User: The target is a DUF86 domain-containing protein from a Chloroflexota bacterium: MRPRANKYLRDILDATLLISQFADGKSFAEYESDVLLRSAVERQLTILCEAMAQLSVHDQSLAARITDYDAVIGMRIVLVHRYADLDDRRVWSTITLSLPTLIREVTELLEQG

The starting nanobody is: QVQLVETGGGLVQAGGSLRLSCAASGNTSSIYEMGWYRQAPGKQRELVAAISKGGTTTYADSVQGRFTISRDNAKNAVYLQMNSLTPEDTAVYFCNAINLNLSLRPHARRYWGQGTQVTVSS

Computed backbone of the complex, before any changes:
């Protein structure tokens, strides 16, 4: 078993599921106009990206099995350090288009470990 | 608890077609994604196709253009239309569901069917 890697995978999954919960039933127009929702999503995305970075440092070959893991790690910089460059449309596209694949891949890795 | 029942496997000649069906029962309201995996002898189980509750599809490269996944939300069923079959498609095909509980502490569960054999003869 791989307890540290599984911790990071669970952190990624938990953040992903919270984003899914927050965004459930919402449109981009609702997201764009709702500061509380955007703040909640951004916080969970920051946690997700940091957990992905920690997984990659701990076990790069495992992290590489997650689609676009390196792009996820790169987003951390914008979320934390370059907040003025954050684009609501890009965040919304990420959570609507990429999270289903992430949920499938992370749950599969956890099932294997 | 979600139970998955597959039907439609069998023996088919190369170039032929099969349609797999999977019906879900139990706590089906929280099913987030359904899909098909396959496992050939001596190989790891691999994703074939998946479809979300909203209809977004994903396909393995090896089946793109030949296989089509579809979903009937009213029946909680998913279908895999397999065309232009080759002997390399021979495997046990498993239905899979991912159930999301989006409560205060959300979590995901994966459920598997028992599998159905698909054999493609040359």
């Amino acid at each position: 078993m791989r307890p540290r890697a599984n911790k990071y995978l669970r952190d990624i999954l938990d953040a992903t599921l919270l984003i899914s919960q927050f965004a459930d039933g919402k449109s981009f127009a609702e997201y764009e106009s709702d500061v509380l929702l955007r703040s909640a999503v951004e916080r969970q995305l920051t946690i997700l990206c940091e957990a992905m970075a920690q997984l990659s440092v701990h076990d790069q070959s495992l992290a590489a099995r997650i689609t676009d893991y390196d792009a996820v790690i790169g987003m951390r910089i914008v979320l934390v350090h370059r907040y003025a460059d954050l684009d609501d449309r890009r965040v919304w596209s990420t959570i609507t288009l990429s999270l289903p694949t992430l949920i499938r891949e992370v749950t599969e890795l956890l099932e294997q470990g | 608890q979600v139970q998955l029942v597959e039907t439609g496997g069998g023996l088919v000649q190369a170039g032929g077609s099969l349609r797999l069906s999977c019906a879900a029962s139990g706590n089906t309201s929280s099913i987030y994604e359904m899909g098909w995996y396959r496992q050939a002898p001596g190989k790891q189980r691999e994703l074939v196709a998946a479809i979300s509750k909203g209809g977004t599809t994903t396909y393995a490269d090896s089946v793109q253009g030949r296989f089509t996944i579809s979903r009937d939300n009213a029946k909680n069923a998913v279908y895999l239309q397999m065309n232009s079959l080759t002997p390399e498609d021979t495997a046990v095909y498993f239905c899979n569901a991912i159930n999301l509980n989006l409560s205060l502490r959300p979590h995901a569960r994966r459920y598997w069917g028992q599998g159905t054999q698909v054999t493609v003869s040359s």

Where do they meet?

Expert: On a mostly helical surface. The target offers nonpolar L17, L18, P100 and I103 among charged residues such as D14, D24, R104 and E111. The binder uses mainly CDR3, helped by CDR1, CDR2 and the framework. Numbering is sequential along each chain, with no antibody scheme. All structures and effects here come from computed predictions of the interface, not measurements.

User: What does Y32F+E33K+L102F do?

Expert: It brings a large predicted loss, with no reliable pose. In CDR1, Y32 originally rests on target P100 and I103, and E33 forms a salt bridge with target R104. Lysine would put positive charge beside that arginine, a plausible cause, though the three mutations are not separated.

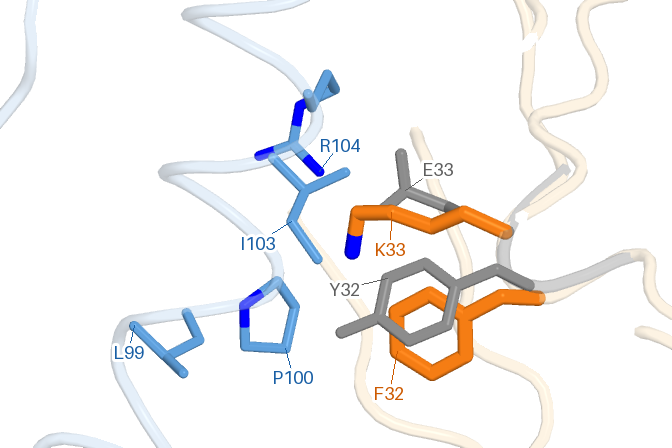
Y32F+E33K overlaid on the earlier pose near target P100, I103 and R104, with old side chains gray, new ones orange and target residues blue. In every panel, a dashed line is a polar contact in that particular model; the description keeps to bonds found in a majority of the models.

User: And E33Y+R110T?

Expert: The modelled interaction gets weaker. The pose shifts, and binder Y33 takes over the contact with target P100 and I103 from Y32. The salt bridges from binder E33 to target R104 and binder R110 to target E111 both disappear, and new hydrogen bonds apparently do not compensate.

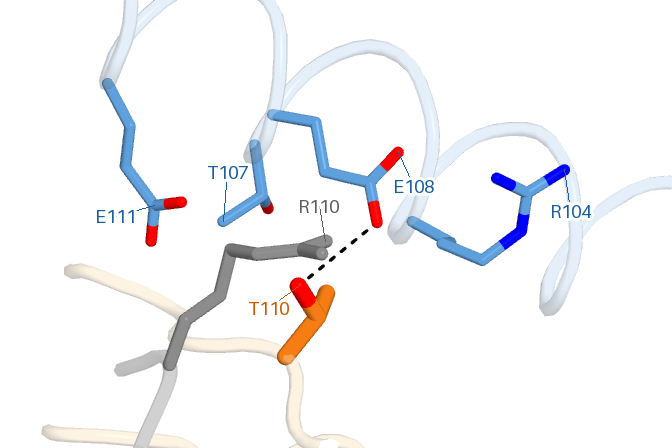
R110T beside target R104, T107, E108 and E111.

User: What about S103D+L104I in CDR3?

Expert: Computed binding is essentially unchanged, so the starting design remains the current lead. Binder position 103 hydrogen-bonds to target Q21 through the backbone, which survives the swap, and position 104 only grazes Q21 either way.

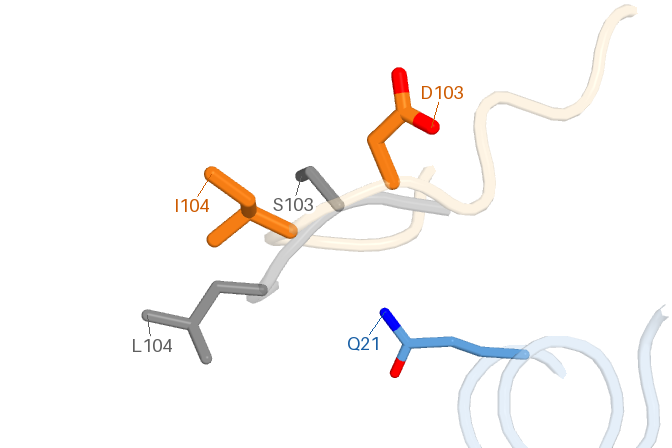
S103D+L104I beside target Q21.

User: How does T56V+T57I+L102F fare?

Expert: It is a better predicted binder and becomes the current lead. In CDR2, T56 has no lasting contact, whereas nonpolar V56 settles against target L97 and P100. I57 stays uninvolved. Binder F102 lies on target L17 and Q21, giving up leucine's D24 contact and backbone hydrogen bond to Q21. Binder K53 also gains a salt bridge to target D24. The added nonpolar contact may outweigh the hydrogen bonds lost here and at binder R110 and W112, but no single mutation can take the credit.

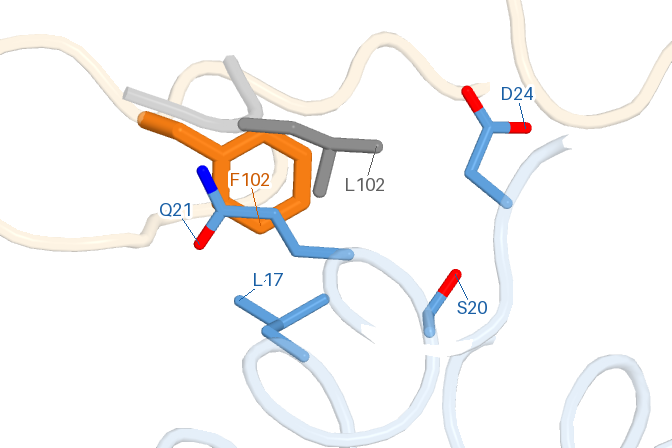
L102F among target L17, S20, Q21 and D24.

User: What happens with P106Y+R110L?

Expert: Computed binding goes down sharply, and no dependable pose emerges. In the current lead, P106 fits against target L17 and L18, and R110 pairs with target E111. Tyrosine adds bulk and removes proline's backbone constraint, while leucine removes the charge, so either could contribute.

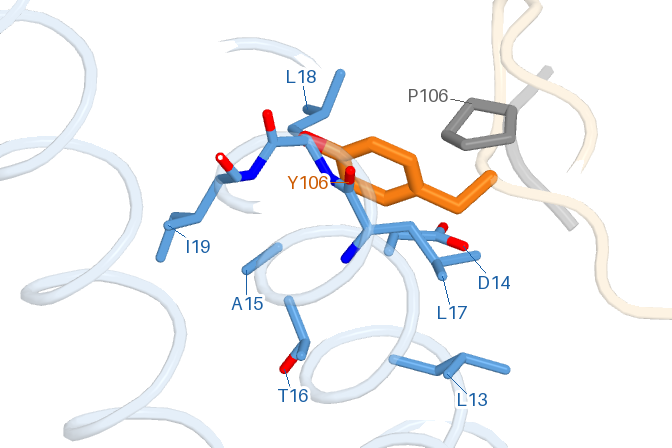
P106Y overlaid on the earlier pose near target D14, L17 and L18.

User: And F102S+H107F?

Expert: This is a much poorer predicted binder. Serine loses the phenylalanine's hold on target L17 and Q21. Binder H107 only brushes L17, while F107 meets target T16, S20, L99, P100 and I103 in a different pose. The new ring may be competing with the original arrangement instead of reinforcing it.

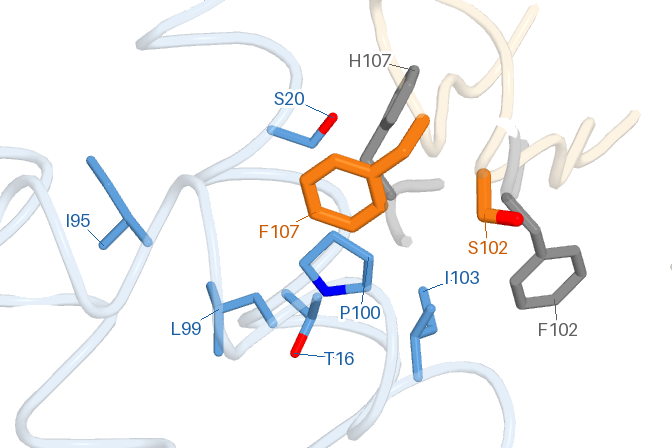
H107F+F102S near target S20, L99, P100 and I103, with the old binder overlaid on the new pose.

User: What does N99T+H107S give?

Expert: A predicted gain, and both mutations join the current lead. Binder position 99 has no stable target contact before or after, and serine at 107 skims target L17 as histidine does. Binder L100 even loses touch with target I103, so the contacts do not explain the gain.

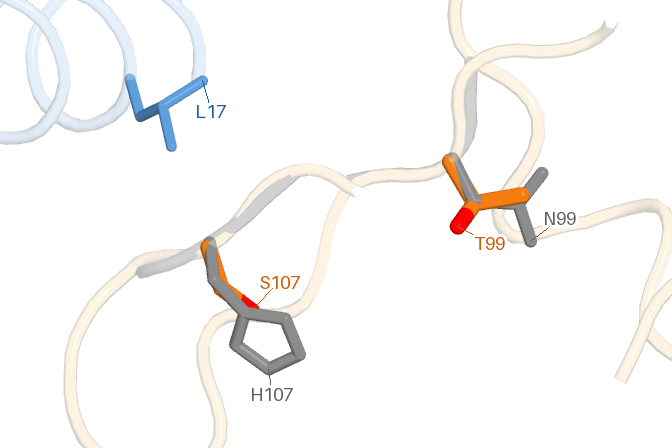
H107S+N99T near target L17.

User: How about Y32K+R110L?

Expert: The modelled interaction gets much weaker. Binder K32 gives up the tyrosine's contact with target P100 and I103 and pairs with target D24, which binder K53 releases. L110 still lies along target T107, E108 and E111 but cannot form a salt bridge. The likely cost is one aromatic contact and one charge pair, with the D24 pairing merely changing hands.

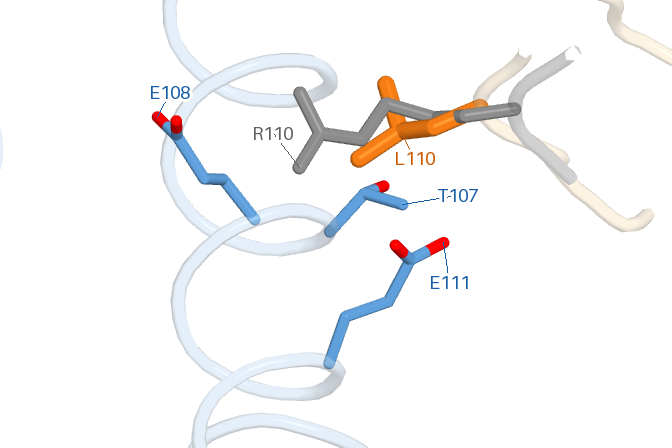
R110L beside target T107, E108 and E111.

User: And L100M+A108S+R110L?

Expert: Computed binding goes down. Binder M100 keeps target L17 and adds I103, while S108 keeps L17 and adds a hydrogen bond to target T107. L110 makes a backbone hydrogen bond to target E111, but the salt bridge is gone again. That points to the arginine's charge, although R110L is never tested alone.

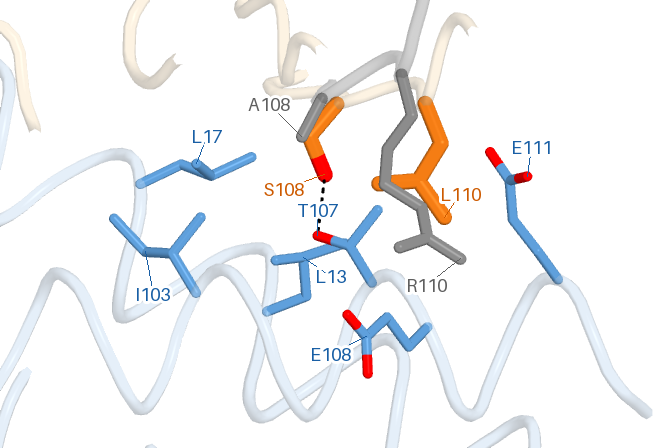
R110L+A108S near target L17, T107, E108 and E111.

User: What comes of S30G+L104G?

Expert: The modelled interaction gets stronger, making this the current lead. Neither binder position, in CDR1 and CDR3 respectively, holds a target contact before or after, and binder P106 loses one with target D14. Glycine may let the loops settle more easily, but the contacts offer no explanation.

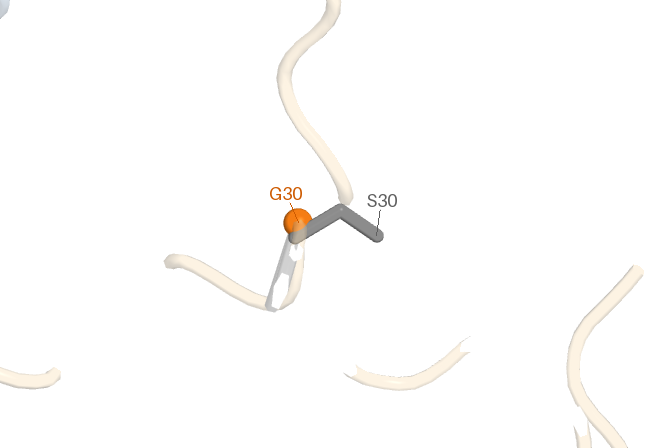
S30G, with no target residue close enough to be drawn.

User: What about T58M+R105N?

Expert: That is a predicted loss. In CDR2, T58 hydrogen-bonds to target R104, which methionine hardly reaches. In CDR3, R105 forms a salt bridge with target D14, despite lying near positive target R10, and the shorter, neutral asparagine makes no lasting contact. Either missing polar link could matter.

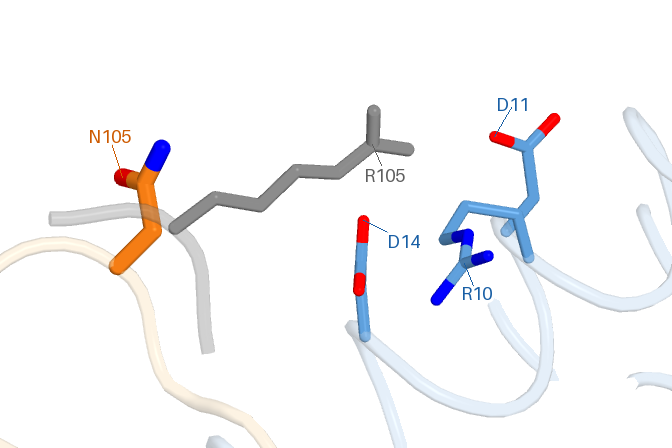
R105N near target R10, D11 and D14.

User: How does Y32E+V56M do?

Expert: It is a poorer predicted binder. Glutamate only grazes target P100, where the tyrosine ring covers both P100 and I103. Methionine sits loosely by target L97 and P100, where valine packs. This nonpolar patch seems to suit a ring and a compact branched side chain better than a charge and a flexible one.

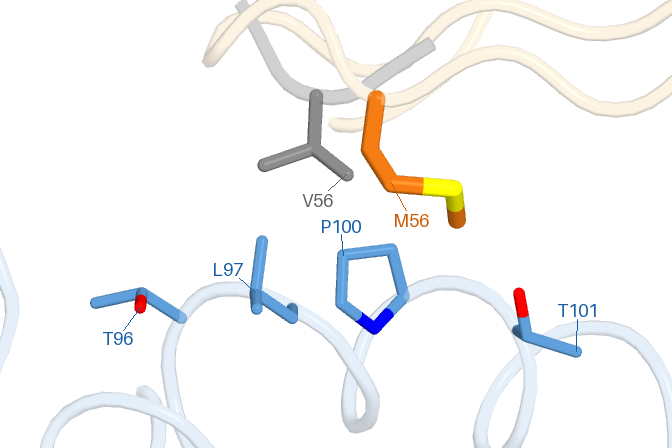
V56M near target T96, L97, P100 and T101.

User: And Y32V+I98V?

Expert: Computed binding goes down. Binder V32 scarcely reaches target P100, and V98 in CDR3 loses isoleucine's contact with target R104. The binder's K53 salt bridge and some V56 and F102 packing also go. Both replacements are nonpolar but smaller, suggesting that reach matters as well as hydrophobicity.

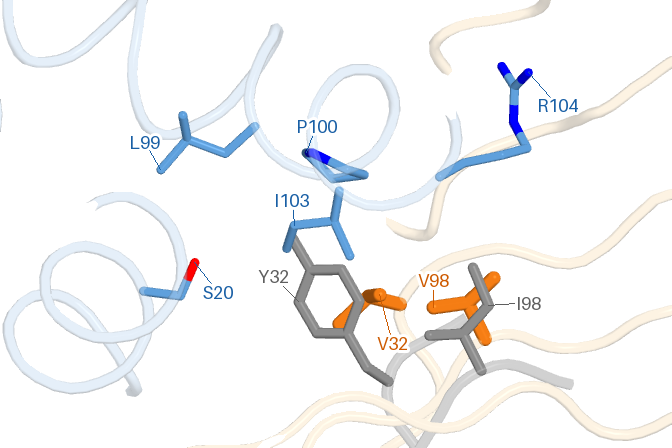
Y32V+I98V near target P100, I103 and R104.

User: What does K53F+V56I do in CDR2?

Expert: The modelled interaction gets weaker. Binder I56 keeps valine's contacts with target L97 and P100, but F53 finds no partner where lysine pairs with target D24. That lost salt bridge is the likelier cause, though binder R105 also loses packing against target R10 and D14.

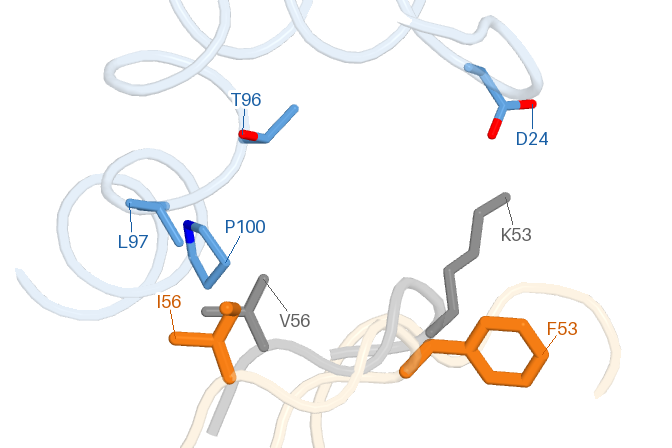
V56I+K53F near target D24, L97 and P100.

User: How about R105Q+P106A?

Expert: The result is a predicted loss. Binder Q105 hydrogen-bonds to target D14 in place of the salt bridge, and A106 keeps target L17 but lets go of L18. Each seems to be only a partial substitute.

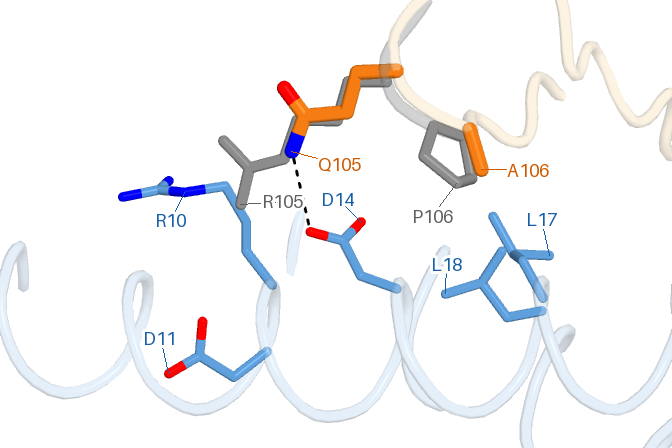
P106A+R105Q near target R10, D14, L17 and L18.

User: And E33I+P106W?

Expert: Computed binding goes down steeply, leaving no trustworthy pose. Isoleucine cannot replace the salt bridge from binder E33 to target R104, and tryptophan may be too large for proline's place on target L17 and L18. Both trials with a bulky aromatic at 106 lack a clear pose, but both also remove a salt bridge.

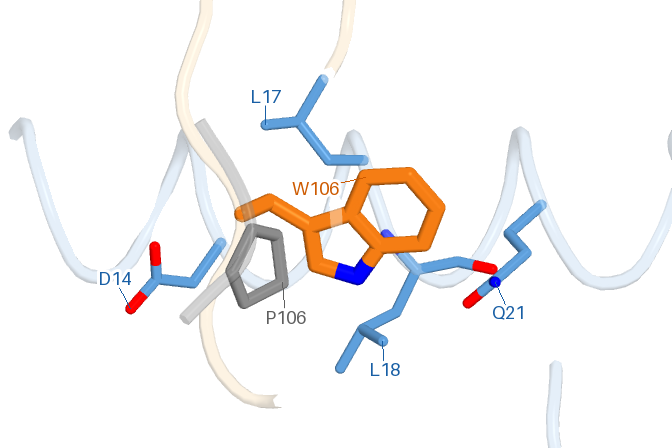
P106W overlaid on the earlier pose near target D14, L17, L18 and Q21.

User: What happens with S107L+A108N?

Expert: It is a far poorer predicted binder, with no settled pose. In the current lead, binder A108 rests on target L17, with small S107 beside it. Enlarging both may crowd CDR3 against that helix, though this is only an inference.

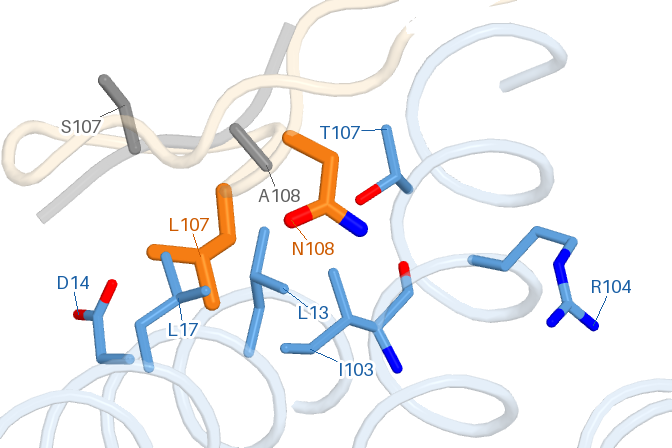
A108N+S107L overlaid on the earlier pose near target D14, L17, I103 and T107.

User: Which design comes out best overall?

Expert: The one carrying S30G+T56V+T57I+N99T+L102F+L104G+H107S, a far better predicted binder than the start, with a confidently modelled interface: QVQLVETGGGLVQAGGSLRLSCAASGNTSGIYEMGWYRQAPGKQRELVAAISKGGVITYADSVQGRFTISRDNAKNAVYLQMNSLTPEDTAVYFCNAITLNFSGRPSARRYWGQGTQVTVSS

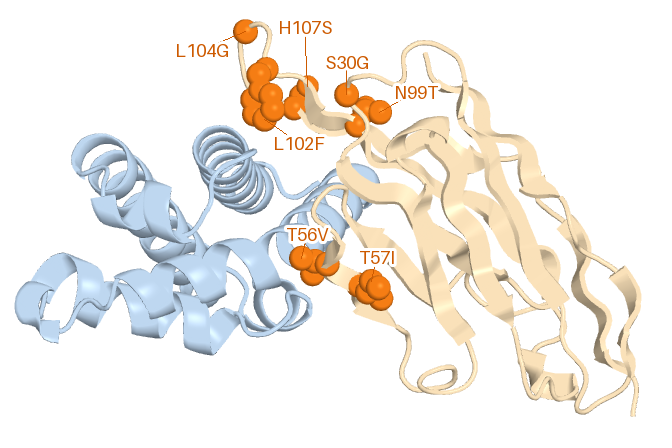
The whole final complex, with the target pale blue, the binder pale orange and side chains that differ from the start as orange spheres.

User: So what does this target want from a binder?

Expert: The predictions favor close nonpolar packing flanked by matched charges. On the binder, that means tyrosine at 32 over target P100 and I103, and a branched nonpolar residue such as valine at 56 against target L97 and P100. Binder L100, F102, P106 and A108 gather around target L17.

Four salt bridges complete the interface: binder E33 to target R104, K53 to target D24, R105 to target D14 and R110 to target E111. Every trial that replaces one of these binder residues once it is paired gives a predicted loss. Target R104 also takes a hydrogen bond from binder T58 and packing from binder L47 and I98.

The predictions favor small side chains at binder 107 and 108, and glycine at 30 and 104, for reasons the contacts leave open. They argue against removing the paired charges, placing a charged or small residue at 32, or adding bulk at 106 to 108. Because the mutations come in groups, each preference for a single position remains an inference.